Side-chain changes in a minibinder against a Bacillota sigma subunit

The surface covered by this binder is a largely helical part of an RNA polymerase sigma subunit from Bacillota, where aliphatic and aromatic side chains lie among lysines and arginines. All structures and outcomes here are computed from predicted binding interfaces, and none is measured.

The target sequence is: MKLVDDDKIIELFFERSEQGIRELDRKYGKTCYALSYNILNNRQDAEECVNDAYLGAWNAIPPTKPKPLLSYIVKIVRNISLKTYWAKKATKRGGLYTVALEEIEACIADSKNVEDEMEVKELARTIEKFLDTMTPENRVIFMRRYWFSDSYKDIAEFVGLSEKSVSVRLSRIRQKMKQYLIEREVFA

The starting binder, with 63 residues and three helices, is: MEKLIREMLQTDDPDKAQELVEQAVDEVMKRSAAGDKKGHLNALNVLSALSQYANSKFPDRFN

Backbone model:
Amino acid sequence: MKLVDDDKIIELFFERSEQGIRELDRKYGKTCYALSYNILNNRQDAEECVNDAYLGAWNAIPPTKPKPLLSYIVKIVRNISLKTYWAKKATKRGGLYTVALEEIEACIADSKNVEDEMEVKELARTIEKFLDTMTPENRVIFMRRYWFSDSYKDIAEFVGLSEKSVSVRLSRIRQKMKQYLIEREVFA
Amino acid sequence: MEKLIREMLQTDDPDKAQELVEQAVDEVMKRSAAGDKKGHLNALNVLSALSQYANSKFPDRFN
């Protein structure tokens, strides 16, 4: 079967045709599921998050015309998956992605217990905004550690620093993230 | 994909930024079709990072 162009999928959404959802799933469903499963390490939870992302796209298109469509849907899938992960963090850890998230969680937990007073949505959004405050080099180090799960050794080789320097920079980045979250009353 | 990240961090041209995001999409789909599970996830992480950065730097251009 031939996959349809993204523009056709968006056109189907504008027409309020549920065929748009089916074509989105046919083209990008495997990718969306892989992302969510990597975060959640649970098949049923990943399937639910992907379906929730499709509903989110259905409600936003129209009037949104995302370019490219994959980056748009992946952003929704990732946001929902991270919010689900944070909501469940008191019980069990997830798959391969969890190691980097546990380091972020430990940074946050040292402040205070504020999950009862703050929506999981707001935490994820605040972390995304924190990324905008970082220098390009530190953003690369942060992304490779926490988004790609690279070892300190691999990061050091990539950026041309010693492992100790990478470790020091990551420690400083975590401290700045903690302070940033405190100033925005995430862990006041 | 390291080249895409470096170019995105250096550009002030939203047309170039859009091109880089589209290249990342192509790489994600290429690795998915090849059955490269680790590479597919790595490309997805790069796509997410590029898209977020592009949206923060060129908010009028990216959704």

At the start, binder helix 1 lies near the target's Pro136, Arg144 and Phe158, and helix 2 covers the target's Pro68 and Leu70. Helix 3 reaches both the target's Thr31 region and its aromatic pair Trp147 and Phe148. Every change is to the binder, and each variant is built on and compared with the best design so far, called the working design.

The change p.Ala49Tyr replaces a helix 3 alanine that only grazes the target's Met143. It is predicted to be strongly beneficial and enters the working design. The tyrosine rests against the target's Met143 and Trp147 and hydrogen-bonds to its Arg139. The ring probably fills space a methyl group cannot, while the hydroxyl finds a polar partner.

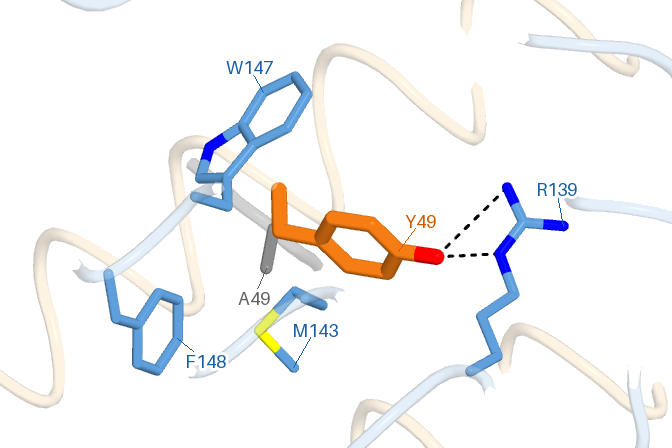
The p.Ala49Tyr site, with the old side chain gray, the new one orange, and target Arg139, Met143, Trp147 and Phe148 blue. In every panel, a dashed line is a polar contact in that particular model; the text follows the consensus of the predictions, so the two can differ.

In p.His40Phe, the original helix 3 histidine lies against the target's Thr31 and hydrogen-bonds to it. The variant is far less likely to bind, by the model, and is dropped. It cannot be placed reliably on the target. Phenylalanine keeps a ring but lacks histidine's nitrogens, so losing the hydrogen bond is a plausible cause.

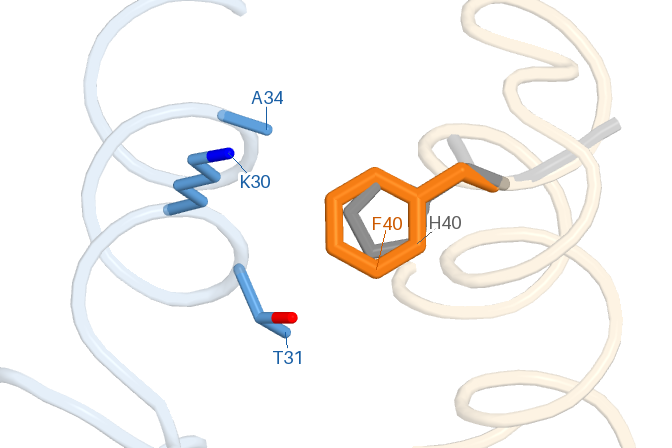
The p.His40Phe variant laid onto the earlier pose, beside target Lys30, Thr31 and Ala34.

Further along helix 3, p.Tyr53Trp enlarges a residue that contacts the target's Arg139. This variant is predicted to bind worse, so tyrosine stays. Tryptophan meets the target's Tyr146 instead, and the binder shifts, separating its Val46 from target Phe148 and its Tyr49 from target Met143. Accommodating the bigger ring seems to cost more than it brings.

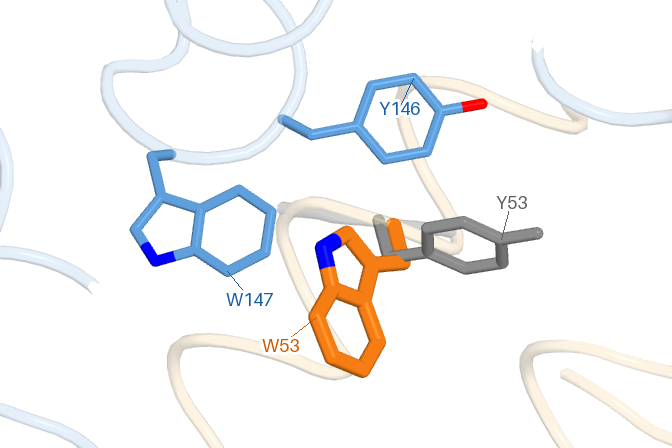
The p.Tyr53Trp site with target Tyr146 and Trp147.

With p.Tyr49His, a smaller ring replaces the tyrosine that engages the target's Arg139, Met143 and Trp147. The change is computed to be highly unfavorable and is not kept. Only the Trp147 contact survives, and the shifted binder also loses packing at its Glu2 and Tyr53. Histidine, like alanine, probably lacks the reach to serve all these partners.

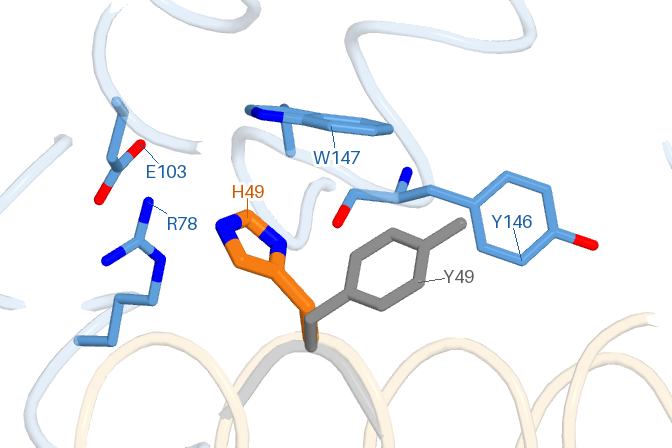
The p.Tyr49His site with target Arg78, Glu103, Tyr146 and Trp147.

The change p.Val46Glu puts a charge where helix 3 leans on the target's Phe148. It is predicted to be deleterious, and valine remains. Glutamate forms a salt bridge with the target's Arg144 but gives up the aromatic contact. Charged groups are costly to strip of water, so the ion pair may not repay the lost hydrophobic packing.

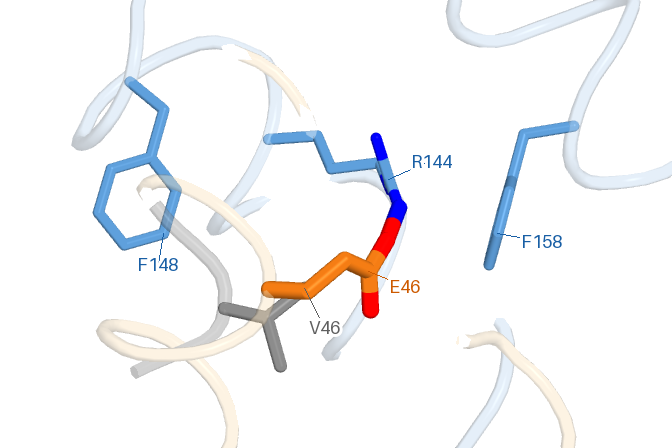
The p.Val46Glu site with target Arg144, Phe148 and Phe158.

On helix 2, p.Ser32Leu replaces a serine with no consistent target partner. The variant is expected to be a stronger binder and becomes the working design. Leucine reaches the target's Lys30, probably exploiting the hydrocarbon stem that lysine carries below its charged tip.

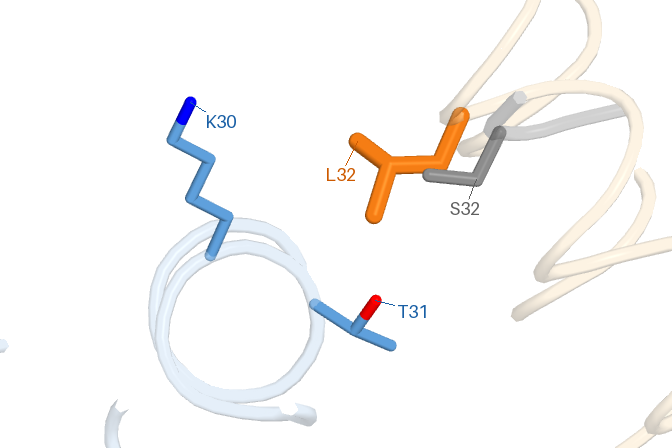
The p.Ser32Leu site with target Lys30 and Thr31.

In helix 1, p.Glu2Thr shortens a residue lying against the target's Phe158. A weaker binder is expected, so glutamate is retained. Threonine makes no lasting contact, and the binder moves, taking its Ile5 off target Met143 and its Asn45 and Val46 off target Phe148. The longer side chain may help hold this pose.

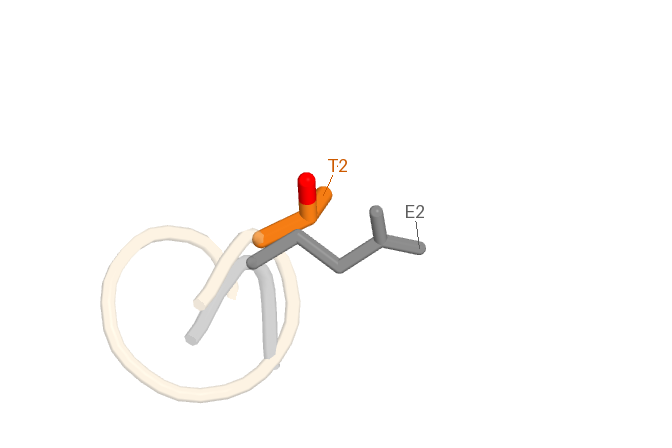
The p.Glu2Thr site, with no target residue near enough to draw.

The combination p.Glu2Trp + p.Glu22Leu + p.Leu32Thr alters the binder's contacts with target Phe158 and Lys30, along with a helix 2 glutamate that skims target Lys67 and Pro68. By the model, it is much less likely to bind, and it is set aside. No trustworthy pose emerges, so contacts cannot explain the result, and no single change can be blamed.

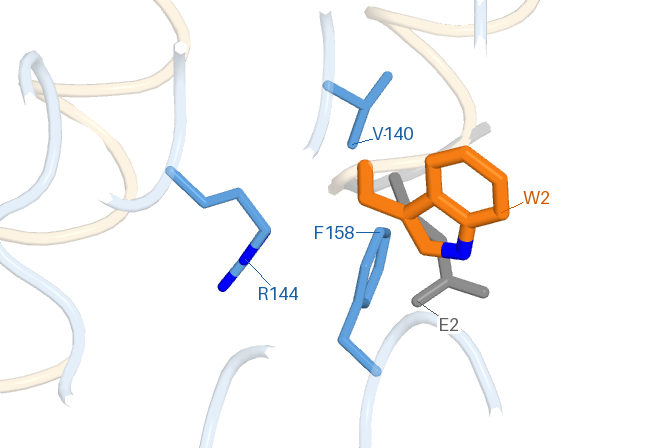
The p.Glu2Trp change laid onto the earlier pose, beside target Val140, Arg144 and Phe158.

In p.Glu22Phe + p.Leu41Arg + p.Ser51Asp, the same marginal helix 2 glutamate changes with two helix 3 residues: Leu41, which contacts target Asn38, and Ser51, which brushes target Ser71. The set is predicted to be strongly deleterious and is discarded. Phenylalanine settles on target Lys67 and Pro68, and aspartate hydrogen-bonds to target Ser71, but arginine makes only glancing contacts. The binder shifts, losing its Gln18 hydrogen bond to the target's Lys67 backbone and its Tyr49 packing on target Trp147. The new charges may fit poorly, though neither is tested alone.

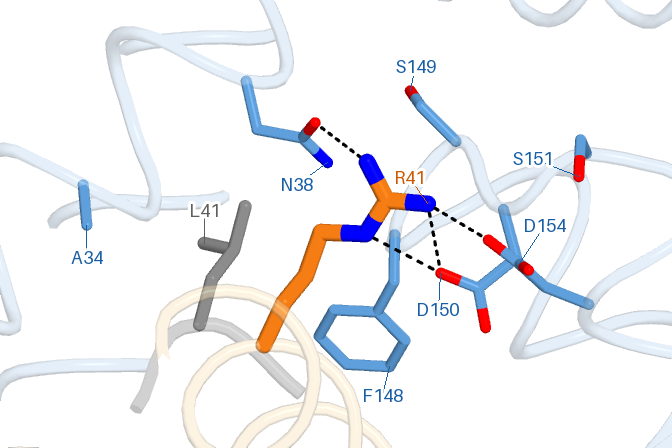
The p.Leu41Arg site with target residues including Ala34, Asn38, Phe148 and Ser149.

The change p.Asn42His affects a helix 3 residue at the fringe of the target's Arg144 and Phe148. It is predicted to be neutral, and the working design stands. Histidine merely grazes the same phenylalanine, suggesting that neither side chain contributes much.

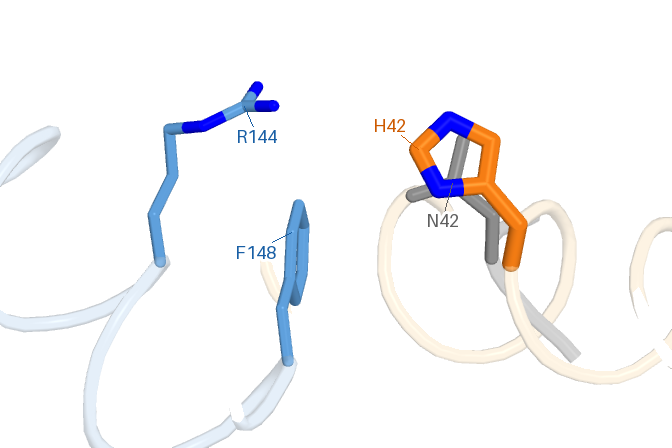
The p.Asn42His site with target Arg144 and Phe148.

In p.Val21Leu + p.Val25Ser + p.Ser56Trp, both helix 2 valines touch target Pro68, the second also touches target Leu70, and the helix 3 serine has no regular partner. The variant is predicted to bind better, and all three changes are carried forward. Tryptophan nestles among the target's Ile127, Phe142, Tyr146, Trp147 and Met177. Leucine adds target Ser71, while the new serine keeps only Leu70. As the pose shifts, binder Glu22 and Met29 gain packing, Leu32 and Val46 lose theirs, and Gln18 trades its hydrogen bond for packing. Covering hydrophobic surface with the indole ring is an attractive explanation, but its share cannot be separated.

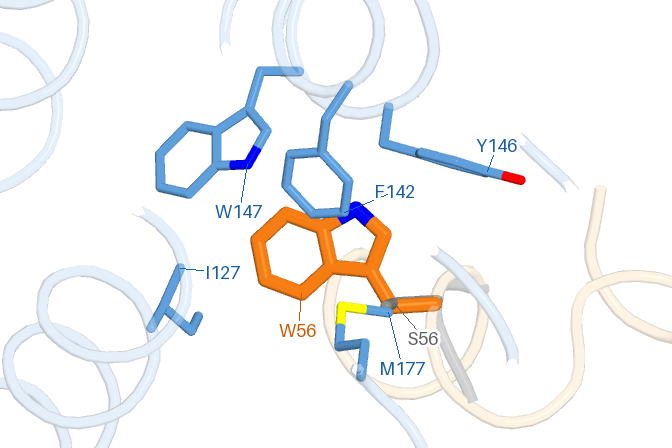
The p.Ser56Trp site with target Ile127, Phe142, Tyr146, Trp147 and Met177.

The pair p.Gln10His + p.Ser51Leu replaces an unengaged helix 1 glutamine and a serine that now sits against target Ser71, hydrogen-bonded to its backbone. It is computed to be very unfavorable and is rejected. Histidine remains unengaged, while leucine contacts target Ser71 and Lys75 without the hydrogen bond. The binder moves, regaining its Leu32 contact with target Lys30 but pulling its Leu21 off Ser71. Bulk at a close polar contact is the likelier problem, although the changes are not separated.

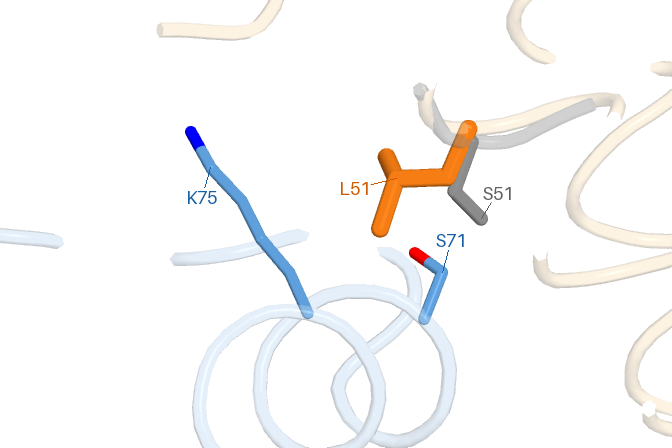
The p.Ser51Leu site with target Ser71 and Lys75.

On helix 3, p.Asn45Ile replaces an asparagine that by now only skirts the target's Leu35, Asn38, Asp110 and Ser111. Predicted binding is about the same, so asparagine stays. Isoleucine contacts the target's Trp147 in a shifted pose, and the contacts do not explain why this brings no gain.

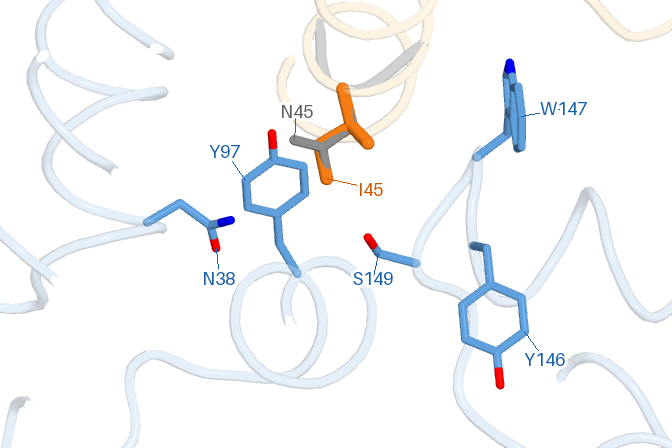
The p.Asn45Ile site with target Asn38, Tyr97, Tyr146, Trp147 and Ser149.

In p.Leu41Met + p.Asn55Ser, the original helix 3 residues rest on the target's Asn38 and Lys75, respectively. The pair is computed to be favorable and joins the working design. Both contacts persist, and methionine also reaches target Ala34. Its flexible, unbranched chain may follow this surface better, though the serine could also contribute.

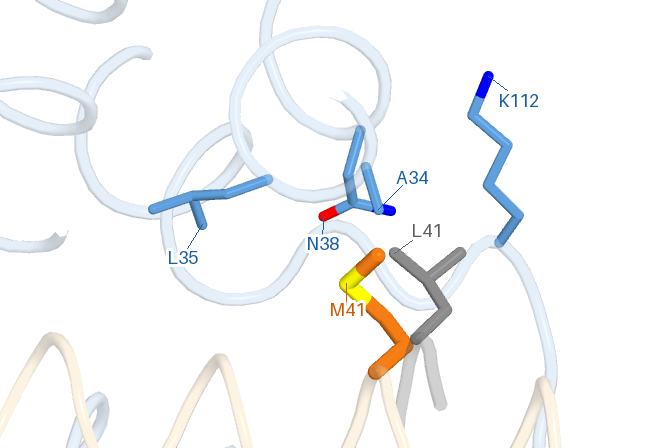
The p.Leu41Met site with target Ala34, Leu35, Asn38 and Lys112.

The change p.Arg6Lys swaps positive residues in helix 1, where arginine lightly brushes the target's Phe187. Its predicted effect is neutral, and it is not adopted. Lysine finds no stable partner, but there was probably little to lose.

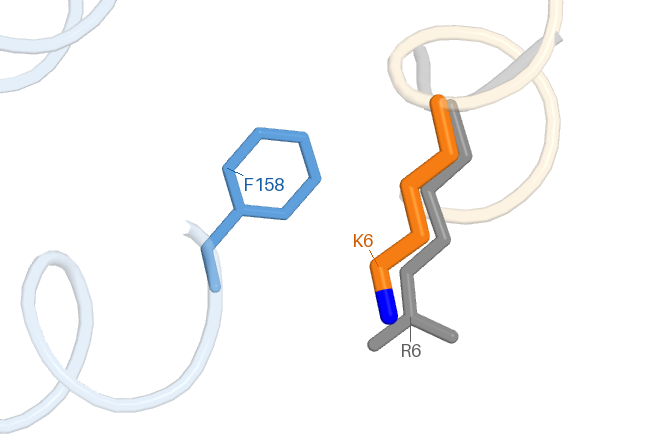
The p.Arg6Lys site with target Phe158.

At the binder's amino terminus, p.Met1Ser + p.Glu2Arg replaces two residues that now hardly reach the target's Glu119. The variant is expected to bind about equally well and is left aside. Neither new residue holds a contact, although binder Leu47 gains one with target Val74. Position 2 may matter less now that it no longer lies against target Phe158.

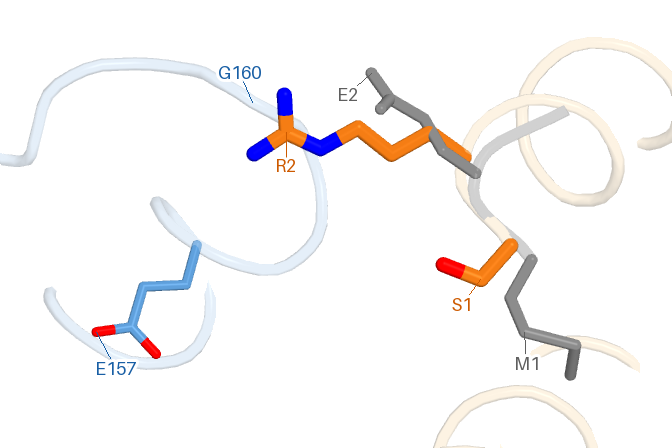
The p.Met1Ser + p.Glu2Arg sites with target Glu157 and Gly160.

The pair p.Leu9Lys + p.Met41Phe alters a helix 1 leucine on target Phe187 and the methionine spanning target Ala34 and Asn38. It is predicted to bind worse and is not retained. Lysine forms a salt bridge with target Asp132 but also approaches the positive target Arg139, and phenylalanine keeps only the Asn38 contact. In the shifted pose, binder Tyr49 and Gln52 gain packing on target Trp147. Charge repulsion, lost nonpolar contacts or both may outweigh these gains.

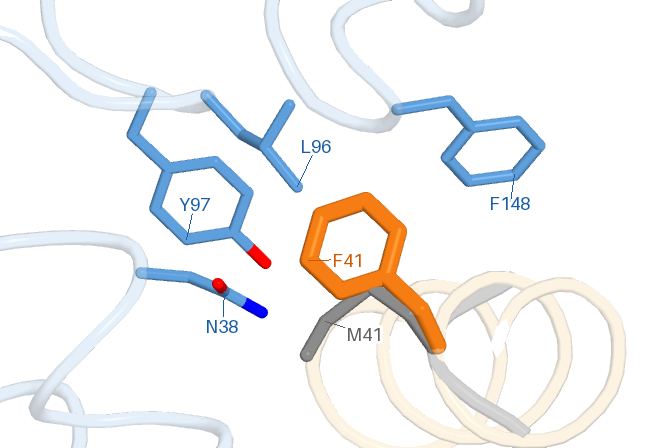
The p.Met41Phe site with target Asn38, Leu96, Tyr97 and Phe148.

In helix 3, p.Lys38Arg replaces a lysine with no persistent target contact. The change is predicted to be neutral, and lysine remains. Arginine is equally unengaged, presumably because this position lies away from the interface.

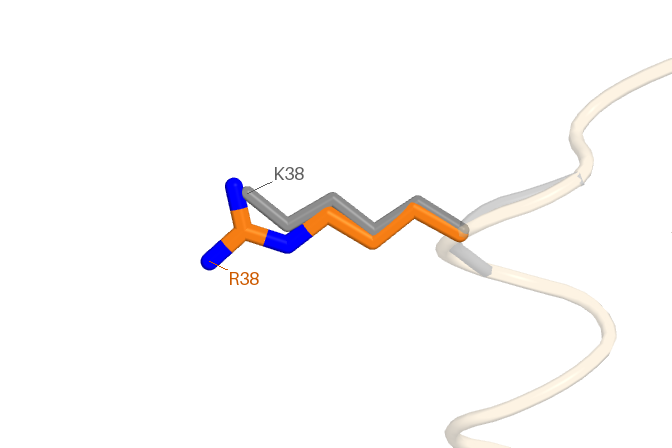
The p.Lys38Arg site, with no target residue close enough to show.

The best design overall carries p.Val21Leu + p.Val25Ser + p.Ser32Leu + p.Leu41Met + p.Ala49Tyr + p.Asn55Ser + p.Ser56Trp. It is predicted to bind far better than the start, and its interface is modelled with confidence.

Its sequence is: MEKLIREMLQTDDPDKAQELLEQASDEVMKRLAAGDKKGHMNALNVLSYLSQYASWKFPDRFN

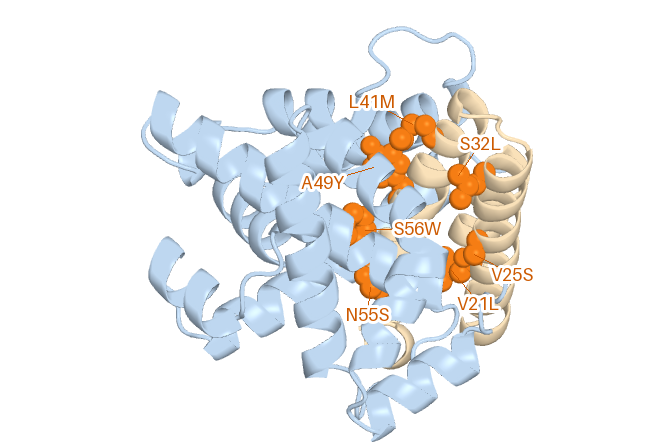
The whole final complex, with the target pale blue, the binder pale orange, and side chains that differ from the start as orange spheres.

The predictions favor a binder whose helix 3 carries most of the interface, supported by helix 2. Nonpolar binder residues Leu21, Val28, Met29, Leu44 and Leu47 cover the target around Leu35, Pro68, Leu70 and Val74, though most of them were never varied. The clearest preference is for tyrosine at binder position 49, well ahead of alanine or histidine. Its partners depend on the pose, however, and in the final model they are the target's Arg78, Ile108 and Val120. Polar side chains are favored at binder His40, which hydrogen-bonds to target Thr31, and probably at binder Ser51, which bonds to the backbone of target Ser71.

The predictions also favor leucine at binder position 32 and valine over glutamate at 46, although neither keeps its contact in the final pose. Flexible Met41 and bulky Trp56 on the binder have support only within combined changes, and the tryptophan ends up resting on target Met177 alone. What the predictions discourage is removing the hydrogen-bonding group at position 40, crowding position 51, enlarging Tyr53 to tryptophan, and trading hydrophobic packing for a salt bridge, as at position 46 and possibly position 9.